# Nanobody variants against a DUF4352 domain-containing protein

The target was a DUF4352 domain-containing protein from Pseudomonadota.

Target sequence: MRWRSAIALLVLVPCTMAAVGWRDLRELRRGLELQAIDVAAAGTADGTANGAADAAANGGANYNDARIELVGLRAIPFEPGLPEDRTFLRARLVVEPQHPNTQWLDCTIRVVDFAGRAWTDIDPVPRLVRRTLARPGEAEGTGCKGLAVTQAKPGSKVVIDAYYLVPRRVLDDLHVTMSTMDGRPAYLRFPKSPAQ

Starting nanobody: QWQLVESGGGLVQAGGSLRLSCTASGFTYPIDLMGWYRQTAGNEREWVAFINPGGDTEYADSVKGRFTISRDNAKNTVYLQMNSLKPEDTAVYYCAAVIFYDILKINIGGMYWGQGTPVTVSS

Predicted complex (target, then binder):
């Protein structure tokens, strides 16, 4: 009697824990399935620019009650003190919120290759890199999680700069994504480059 | 059609000074960085200094306090003032121009090199 009860506990408990774990993993996997909103490429507005903001220089879309445009994606071909196979990258976005919005506090901007490898922005950024990517006469942008975005007046434009350290080999293979917590599972996917 | 024209190299005794110059012309895109590399026989090029159009500078640790990079925007020229020269500063010095890639636009980003100017520091 004690042996049969012990065997039942040794079998039933692991099996039920495995079944519960399997269900939990499956539900987590579904929650991780993100839904891209593909942004139209800039310069593809050949008579299709009915939404003029969507046909801006590098494309844009409405997301999180704001107009969002990717206006720059620049890289250094070499940086002293880095391995030769690495480079710094700056993504520059312009956000035009329709109202003040705290949803920006969980803003995430990533660069992603077509294999699905992603890089998140880095901080701190070396001073020479930051100032060189900004060029003289170009105002520096802010982070997307800050008060400049969350408390922006309707119709104002906020410049966002995000910096990344990426392998040089992927530079021809990158695109930018943006999401906020409340926008999940939807996220913006900007085109790699405008149509040429 | 683009050119980087270097001058100012030569022979100097240890403790002496030299001033290198490099004039850029014929570039179709704005140059993001100009600067100097140096190379000794059998080694890779070593970075020395950079300057951007705004006048921000950076130096390799081996030359900080002895070398000064500057620019003249009217002449599109950069200078490397090399003071307190040591025998280990003996190298061929290359002017470099750096144009950043604009991934959203077609541009000819990359590094562009001058012909090199030899500097010899005798002991």
């Amino acid at each position: 009697m004690r042996w049969r009860s012990a065997i039942a506990l040794l079998v039933l408990v692991p099996c039920t824990m495995a079944a519960v774990g399997w269900r939990d993993l499956r539900e987590l996997r579904r929650g991780l399935e993100l839904q891209a909103i593909d942004v139209a490429a800039a310069g593809t507005a050949d008579g299709t620019a009915n939404g003029a903001a969507d046909a801006a220089a590098n494309g844009g879309a409405n997301y999180n009650d704001a107009r969002i445009e990717l206006v720059g994606l620049r890289a250094i071909p070499f940086e002293p003190g880095l391995p030769e196979d690495r480079t710094f990258l700056r993504a520059r976005l312009v956000v035009e919120p329709q109202h003040p919005n705290t949803q920006w506090l969980d803003c995430t901007i990533r660069v992603v290759d077509f294999a699905g490898r992603a890089w998140t922005d880095i901080d701190p950024v070396p001073r020479l890199v930051r100032r060189t990517l900004a060029r003289p006469g170009e105002a520096e942008g802010t982070g997307c999680k800050g008060l400049a975005v969350t408390q922006a007046k309707p119709g104002s434009k906020v410049v966002i700069d995000a910096y990344y350290l990426v392998p040089r080999r992927v530079l021809d293979d990158l695109h930018v994504t943006m999401s906020t917590m409340d926008g999940r599972p939807a996220y913006l996917r900007f085109p790699k480059s405008p149509a040429q | 059609q683009w050119q980087l024209v270097e001058s100012g190299g030569g022979l100097v005794q240890a403790g002496g000074s030299l001033r290198l110059s490099c004039t850029a012309s014929g570039f179709t895109y704005p140059i993001d960085l100009m600067g100097w590399y140096r190379q000794t026989a059998g080694n890779e090029r070593e970075w020395v200094a950079f300057i951007n159009p705004g006048g921000d500078t950076e130096y390799a640790d081996s030359v900080k306090g002895r070398f000064t990079i500057s620019r003249d925007n009217a002449k599109n020229t950069v200078y490397l003032q090399m003071n307190s020269l040591k025998p280990e500063d003996t190298a061929v010095y290359y002017c470099a121009a750096v144009i950043f890639y604009d991934i959203l636009k077609i541009n000819i980003g990359g590094m562009y090199w001058g012909q090199g100017t030899p500097v010899t520091v005798s002991s």

All structures and binding outcomes here were computed, not measured.

## Candidate 1

The nanobody's edits were Glu58 to Lys and Leu104 to Tyr. Glu58, in CDR2, had rested against target Leu128, and Leu104, in CDR3, against target Leu70, Gly72 and Leu73. The prediction flagged an affinity loss. No reliable pose emerged, and either edit could have been responsible.

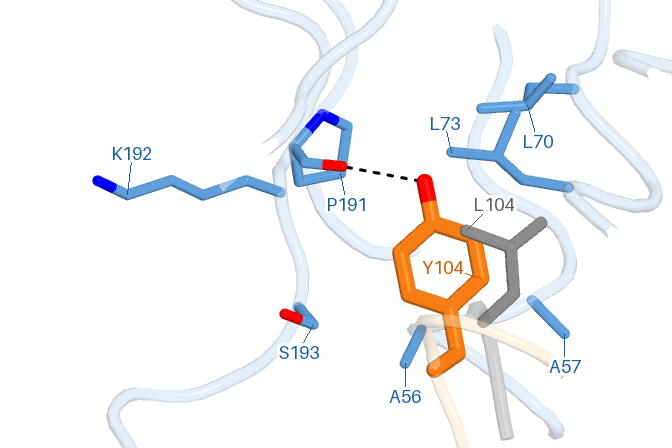
Leu104 to Tyr, old side chain gray and new orange, with target Leu70, Leu73 and Ser193 in blue. Each close-up shows one of several predicted models, with close polar atoms joined by dashes; only those that persist from model to model count as bonds in the text.

## Candidate 2

This candidate combined Asn52 to Ser, Ile103 to Val and Gly110 to Phe. Ile103 had shared a backbone hydrogen bond with target Leu73 and contacted Leu171; the others only grazed the target. Predicted binding was weaker. Shortening Ile103 may have cost hydrophobic contact, though the pose was too uncertain to tell.

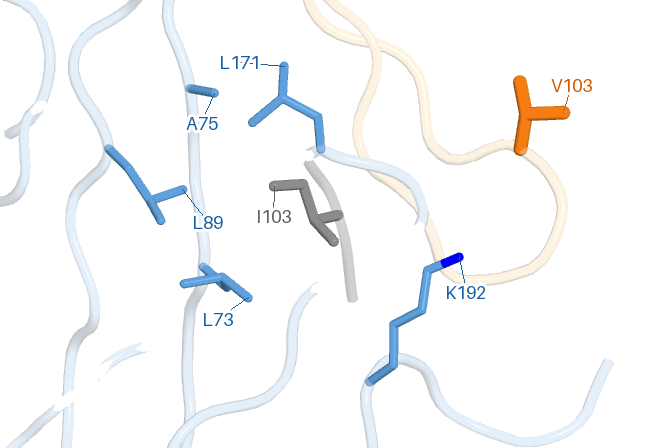
Ile103 to Val, overlaid on the parent's pose, with target Leu73 and Leu171.

## Candidate 3

Asp56 to Gln came with Phe100 to Trp. Asp56 had formed salt bridges with target Arg127 and Arg131, while Phe100 lay between the target's Arg74–Ile76 strand and helical Thr132 and Leu133. The modelled binder underperformed the parent sequence. With no dependable pose, lost charge pairing and excess bulk both remained plausible causes.

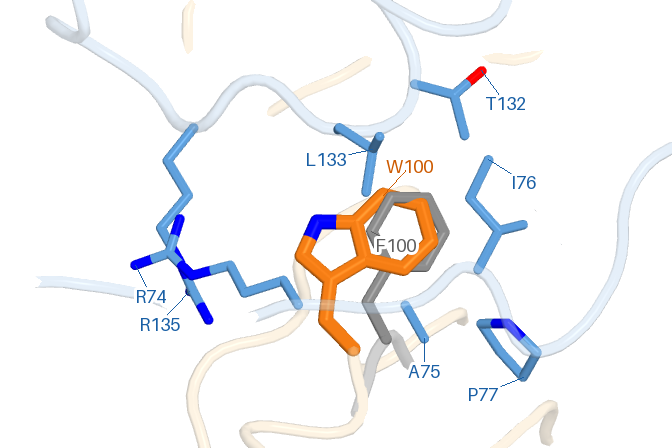
Phe100 to Trp, with target Arg74, Ile76 and Leu133.

## Candidate 4

Leu104 to Val alone altered the contact with target strand residues Leu70, Gly72 and Leu73. The computed outcome was negative for binding. No convincing pose formed; the shorter, beta-branched valine probably could not reach as leucine had.

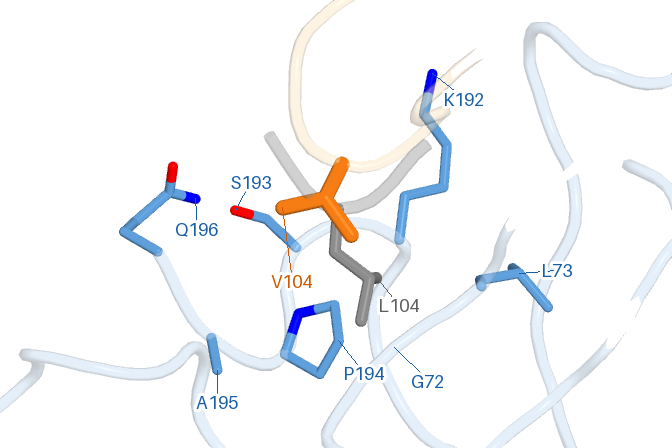
Leu104 to Val, with target Gly72 and Leu73.

## Candidate 5

Leu104 to Thr changed the same strand contact. Predicted affinity fell below that of the parent sequence. The pose was unresolved, but threonine shares valine's shape and adds a hydroxyl, presumably a poor match for this nonpolar patch.

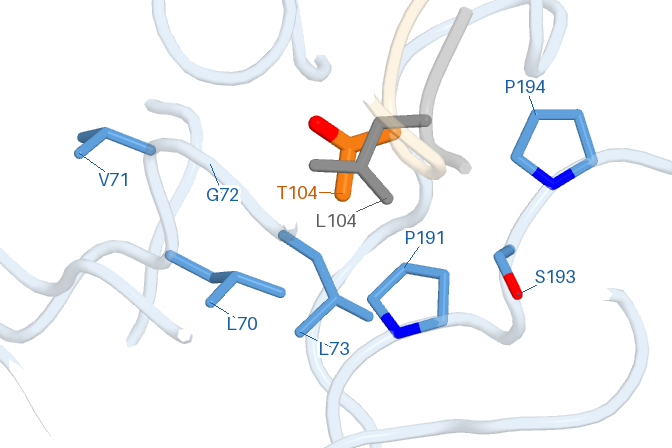
Leu104 to Thr, with target Leu70, Gly72 and Leu73.

## Candidate 6

The edits were Asp32 to Gln, Val98 to Trp and Leu104 to Tyr. Asp32, in CDR1, had paired with target Arg74 and Arg135, Val98 had touched target Pro77, and Leu104 the strand. The model indicated impaired binding. No trustworthy pose separated the effects, although replacing Leu104 was again suspect.

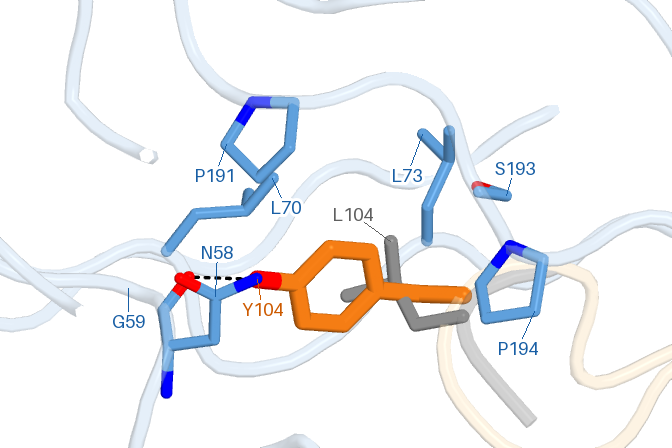
Leu104 to Tyr, with target Leu70, Leu73 and Pro194.

## Candidate 7

Pro53 to His, Phe100 to Leu and Asp102 to Gly came together. Pro53 had contacted target Pro136, Phe100 had spanned strand and helix, and Asp102 had brushed target Leu73 and Arg74. A loss of affinity was predicted. There were no reliable contacts to explain it.

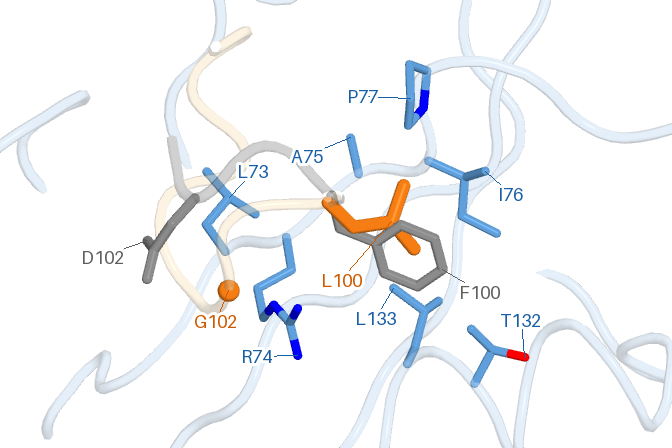
Phe100 to Leu and Asp102 to Gly, overlaid on the parent's pose, with target Leu73, Arg74 and Ile76.

## Candidate 8

Ile106 to Gly removed a CDR3 side chain that had leaned on target Gln196. Predicted binding was stronger, and this became the parent sequence. Gly106 hardly reached Gln196, but Tyr101 gained contact with target Leu171, and Leu104 with target Val71. Glycine's flexibility may have let the loop settle along the strand.

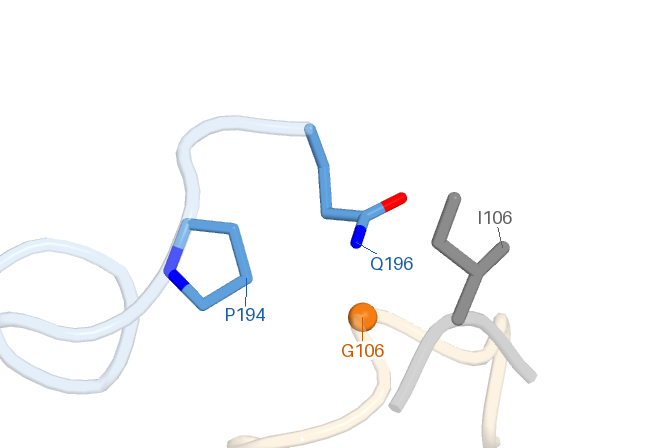
Ile106 to Gly, with target Pro194 and Gln196.

## Candidate 9

Asn107 to Arg and Ile108 to Pro changed CDR3 residues without persistent target contacts. The modelled binder outperformed the parent sequence, and both edits were kept. The contacts did not explain why: Arg107 sat near the like-charged target Arg135, and Pro108 found no steady partner. Proline may have stiffened a useful loop shape.

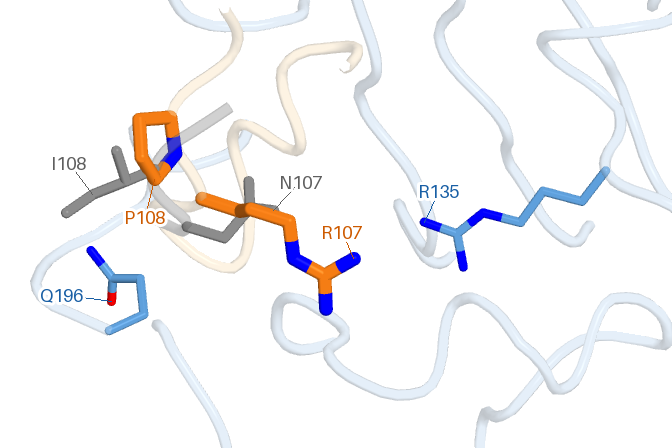
Asn107 to Arg and Ile108 to Pro, with target Arg135 and Gln196.

## Candidate 10

The edits were Glu58 to Tyr, Tyr101 to Glu and Ile103 to Trp. Glu58 had touched target Leu128; Tyr101 and Ile103 had held target Ala75 and Leu73, respectively, through backbone hydrogen bonds and packing. The computed outcome was strongly negative for binding. No credible pose remained, perhaps because the new side chains disrupted that strand pairing.

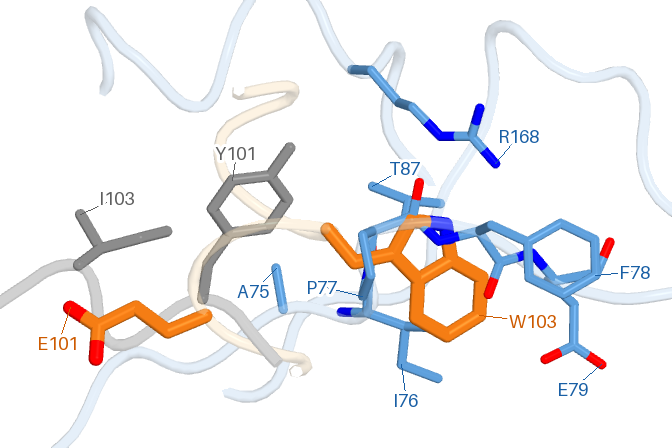
Ile103 to Trp and Tyr101 to Glu, overlaid on the parent's pose, with target Ala75, Ile76 and Pro77.

## Candidate 11

Phe50 to Tyr, Asn52 to Met and Gly110 to Met altered glancing contacts with target Pro80, Leu128, Arg131 and Pro77. Predicted affinity was about level, and the parent sequence stayed. Tyr50 settled against target Pro80 and Met52 against target Arg131 and Thr132, while Met110 remained peripheral. The extra packing apparently brought little net benefit.

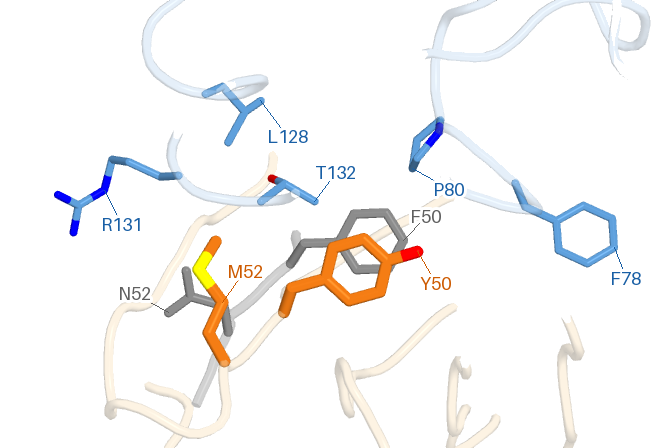
Asn52 to Met and Phe50 to Tyr, with target Pro80, Arg131 and Thr132.

## Candidate 12

Asn52 to Tyr accompanied Tyr101 to Glu. Asn52 had grazed target Arg131, whereas Tyr101 covered target Ala75, Ile76, Pro77 and Leu171. The model indicated severely impaired binding, without a settled pose. Glu101, shared with candidate 10, was the likelier cause, since it would put a charge against a hydrophobic surface.

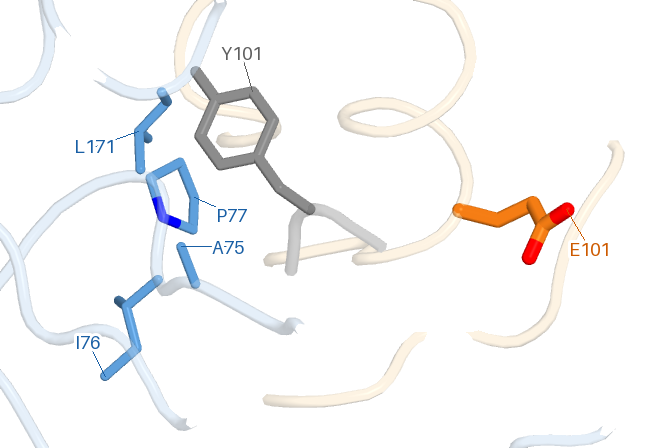
Tyr101 to Glu, overlaid on the parent's pose, with target Ala75, Pro77 and Leu171.

## Candidate 13

Asn52 to Leu and Leu104 to Thr changed a light contact with target Arg131 and the packing along target Leu70–Leu73. Predicted binding was much weaker, and the pose was uncertain. Thr104 had already fared poorly alone, though Leu52 may have contributed.

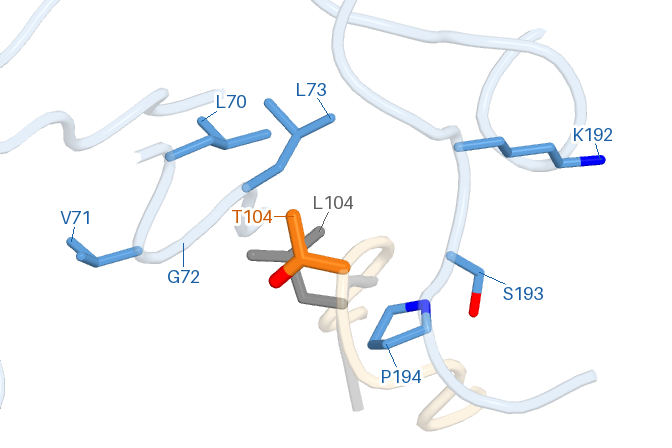
Leu104 to Thr, with target Leu70, Val71 and Leu73.

## Candidate 14

Pro53 to Arg replaced the CDR2 residue lying against target Pro136. The modelled binder performed like the parent sequence and was not kept. Arg53 only skimmed Pro136, while Glu58 gained a salt bridge to target Arg127 and contact with target Phe78 shifted from Tyr37 to Leu33. The proline contact seemed dispensable.

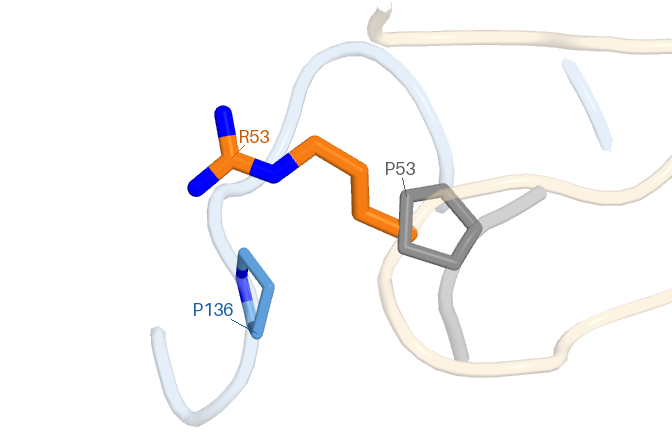
Pro53 to Arg, with target Pro136.

## Candidate 15

Phe100 to Asp came with Lys105 to Met. Phe100 had contacted target Arg74, Ile76, Thr132 and Leu133; Lys105 lay near target Arg135. The computed outcome was flat, leaving the parent sequence unchanged. Asp100 formed a salt bridge with Arg74, and Met105 removed a likely repulsion, perhaps together offsetting the lost helix packing.

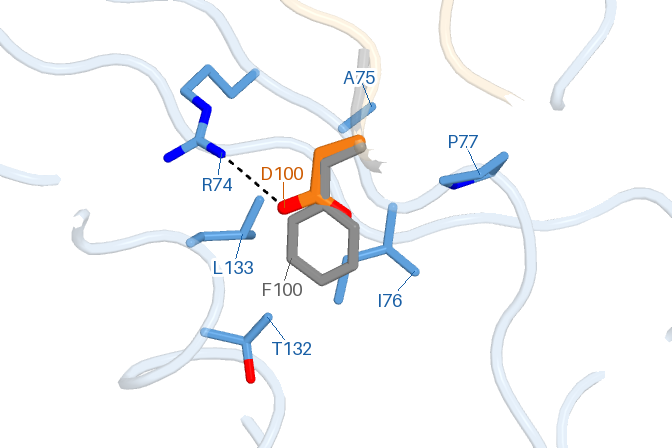
Phe100 to Asp, with target Arg74, Ala75 and Ile76.

## Candidate 16

The edits were Asp32 to Thr and Phe100 to Tyr. Asp32 had paired with target Arg74, and Phe100 had bridged strand and helix. Predicted affinity improved, and both were carried forward. Thr32 now met target Thr132, Tyr100 retained packing only against Arg74, and Leu33 reached target Phe78. The interface seemed to have shifted, with neither edit separately creditable.

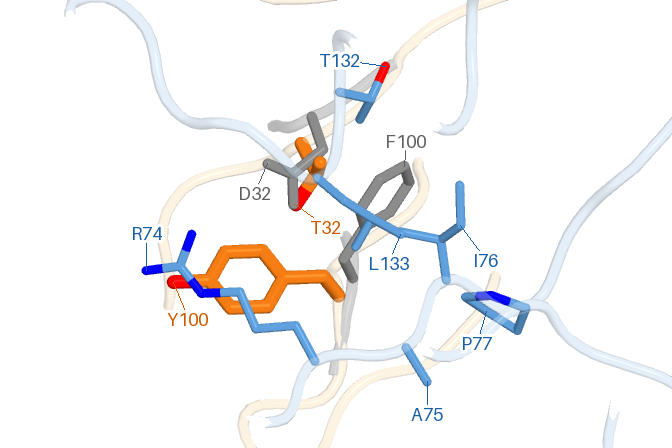
Phe100 to Tyr and Asp32 to Thr, with target Arg74 and Thr132.

## Candidate 17

Pro53 to Arg joined Tyr100 to Val. Pro53 by now had no stable contact, and Tyr100 lay against target Arg74. The model indicated improved binding, and both edits stayed. Arg53 remained unengaged, Val100 kept the Arg74 contact, and Asp102 gained salt bridges to target Arg74 and Arg135. Since Arg53 alone had been neutral earlier, the smaller valine may have allowed that pairing.

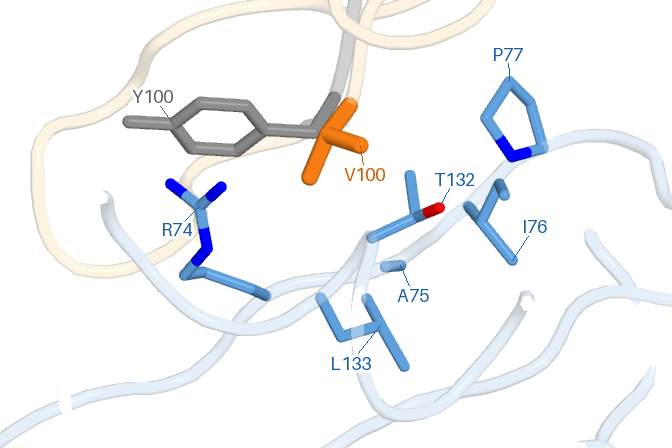
Tyr100 to Val, with target Arg74 and Ile76.

## Candidate 18

This candidate combined Thr32 to Asp, Thr57 to Ser and Arg107 to Lys. Thr32 had brushed target Thr132, Thr57 had brushed target Arg127, and Arg107 lacked a steady partner. The prediction flagged an affinity gain, and all were kept. Ser57 made a backbone hydrogen bond to Arg127 and Val98 reached target Phe78, plausibly explaining the gain, though no edit was isolated. Contacts at 32 and 107 were unchanged.

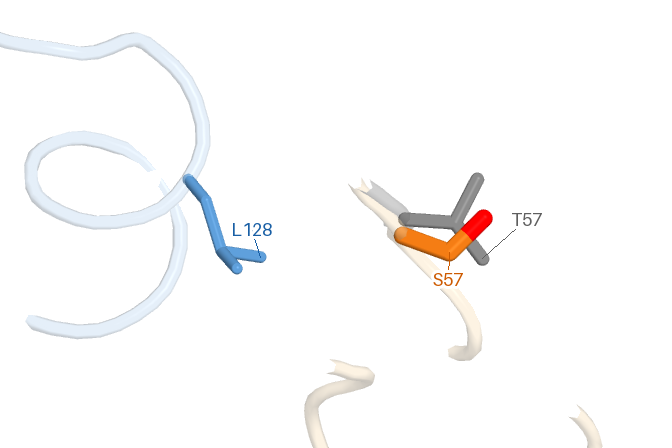
Thr57 to Ser, with target Leu128.

## What this target wants from a binder

Candidate 18 was the best overall, predicted to bind far better than the start. Its net edits were Pro53 to Arg, Thr57 to Ser, Phe100 to Val, Ile106 to Gly, Asn107 to Lys and Ile108 to Pro.

Final sequence: QWQLVESGGGLVQAGGSLRLSCTASGFTYPIDLMGWYRQTAGNEREWVAFINRGGDSEYADSVKGRFTISRDNAKNTVYLQMNSLKPEDTAVYYCAAVIVYDILKGKPGGMYWGQGTPVTVSS

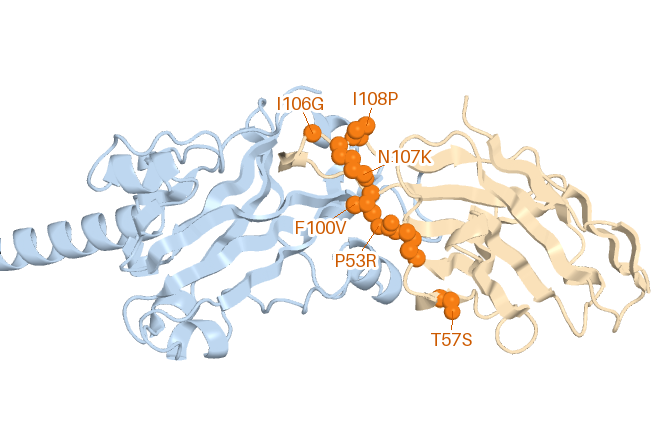
The final complex, target pale blue and binder pale orange, with side chains differing from the start as orange spheres.

The predictions favored a CDR3 whose backbone paired with target Leu73 and Ala75, supported by hydrophobic side chains: aromatic Tyr101, aliphatic Ile103 and, on the clearest evidence, Leu104. Acidic residues met the target's arginines, Asp102 pairing with Arg74 and Arg135, Asp56 with Arg127 and Arg131, and Glu58 with Arg127. The binder's nonpolar Leu33, Trp47, Phe50 and Val98 surrounded target Phe78.

The models also preferred glycine at binder position 106 and, alongside other edits, compact Val100, Pro108 and Ser57. They argued against shorter, beta-branched residues at 104 and, from combined edits only, against tyrosine there, an acid at 101 or resizing Ile103.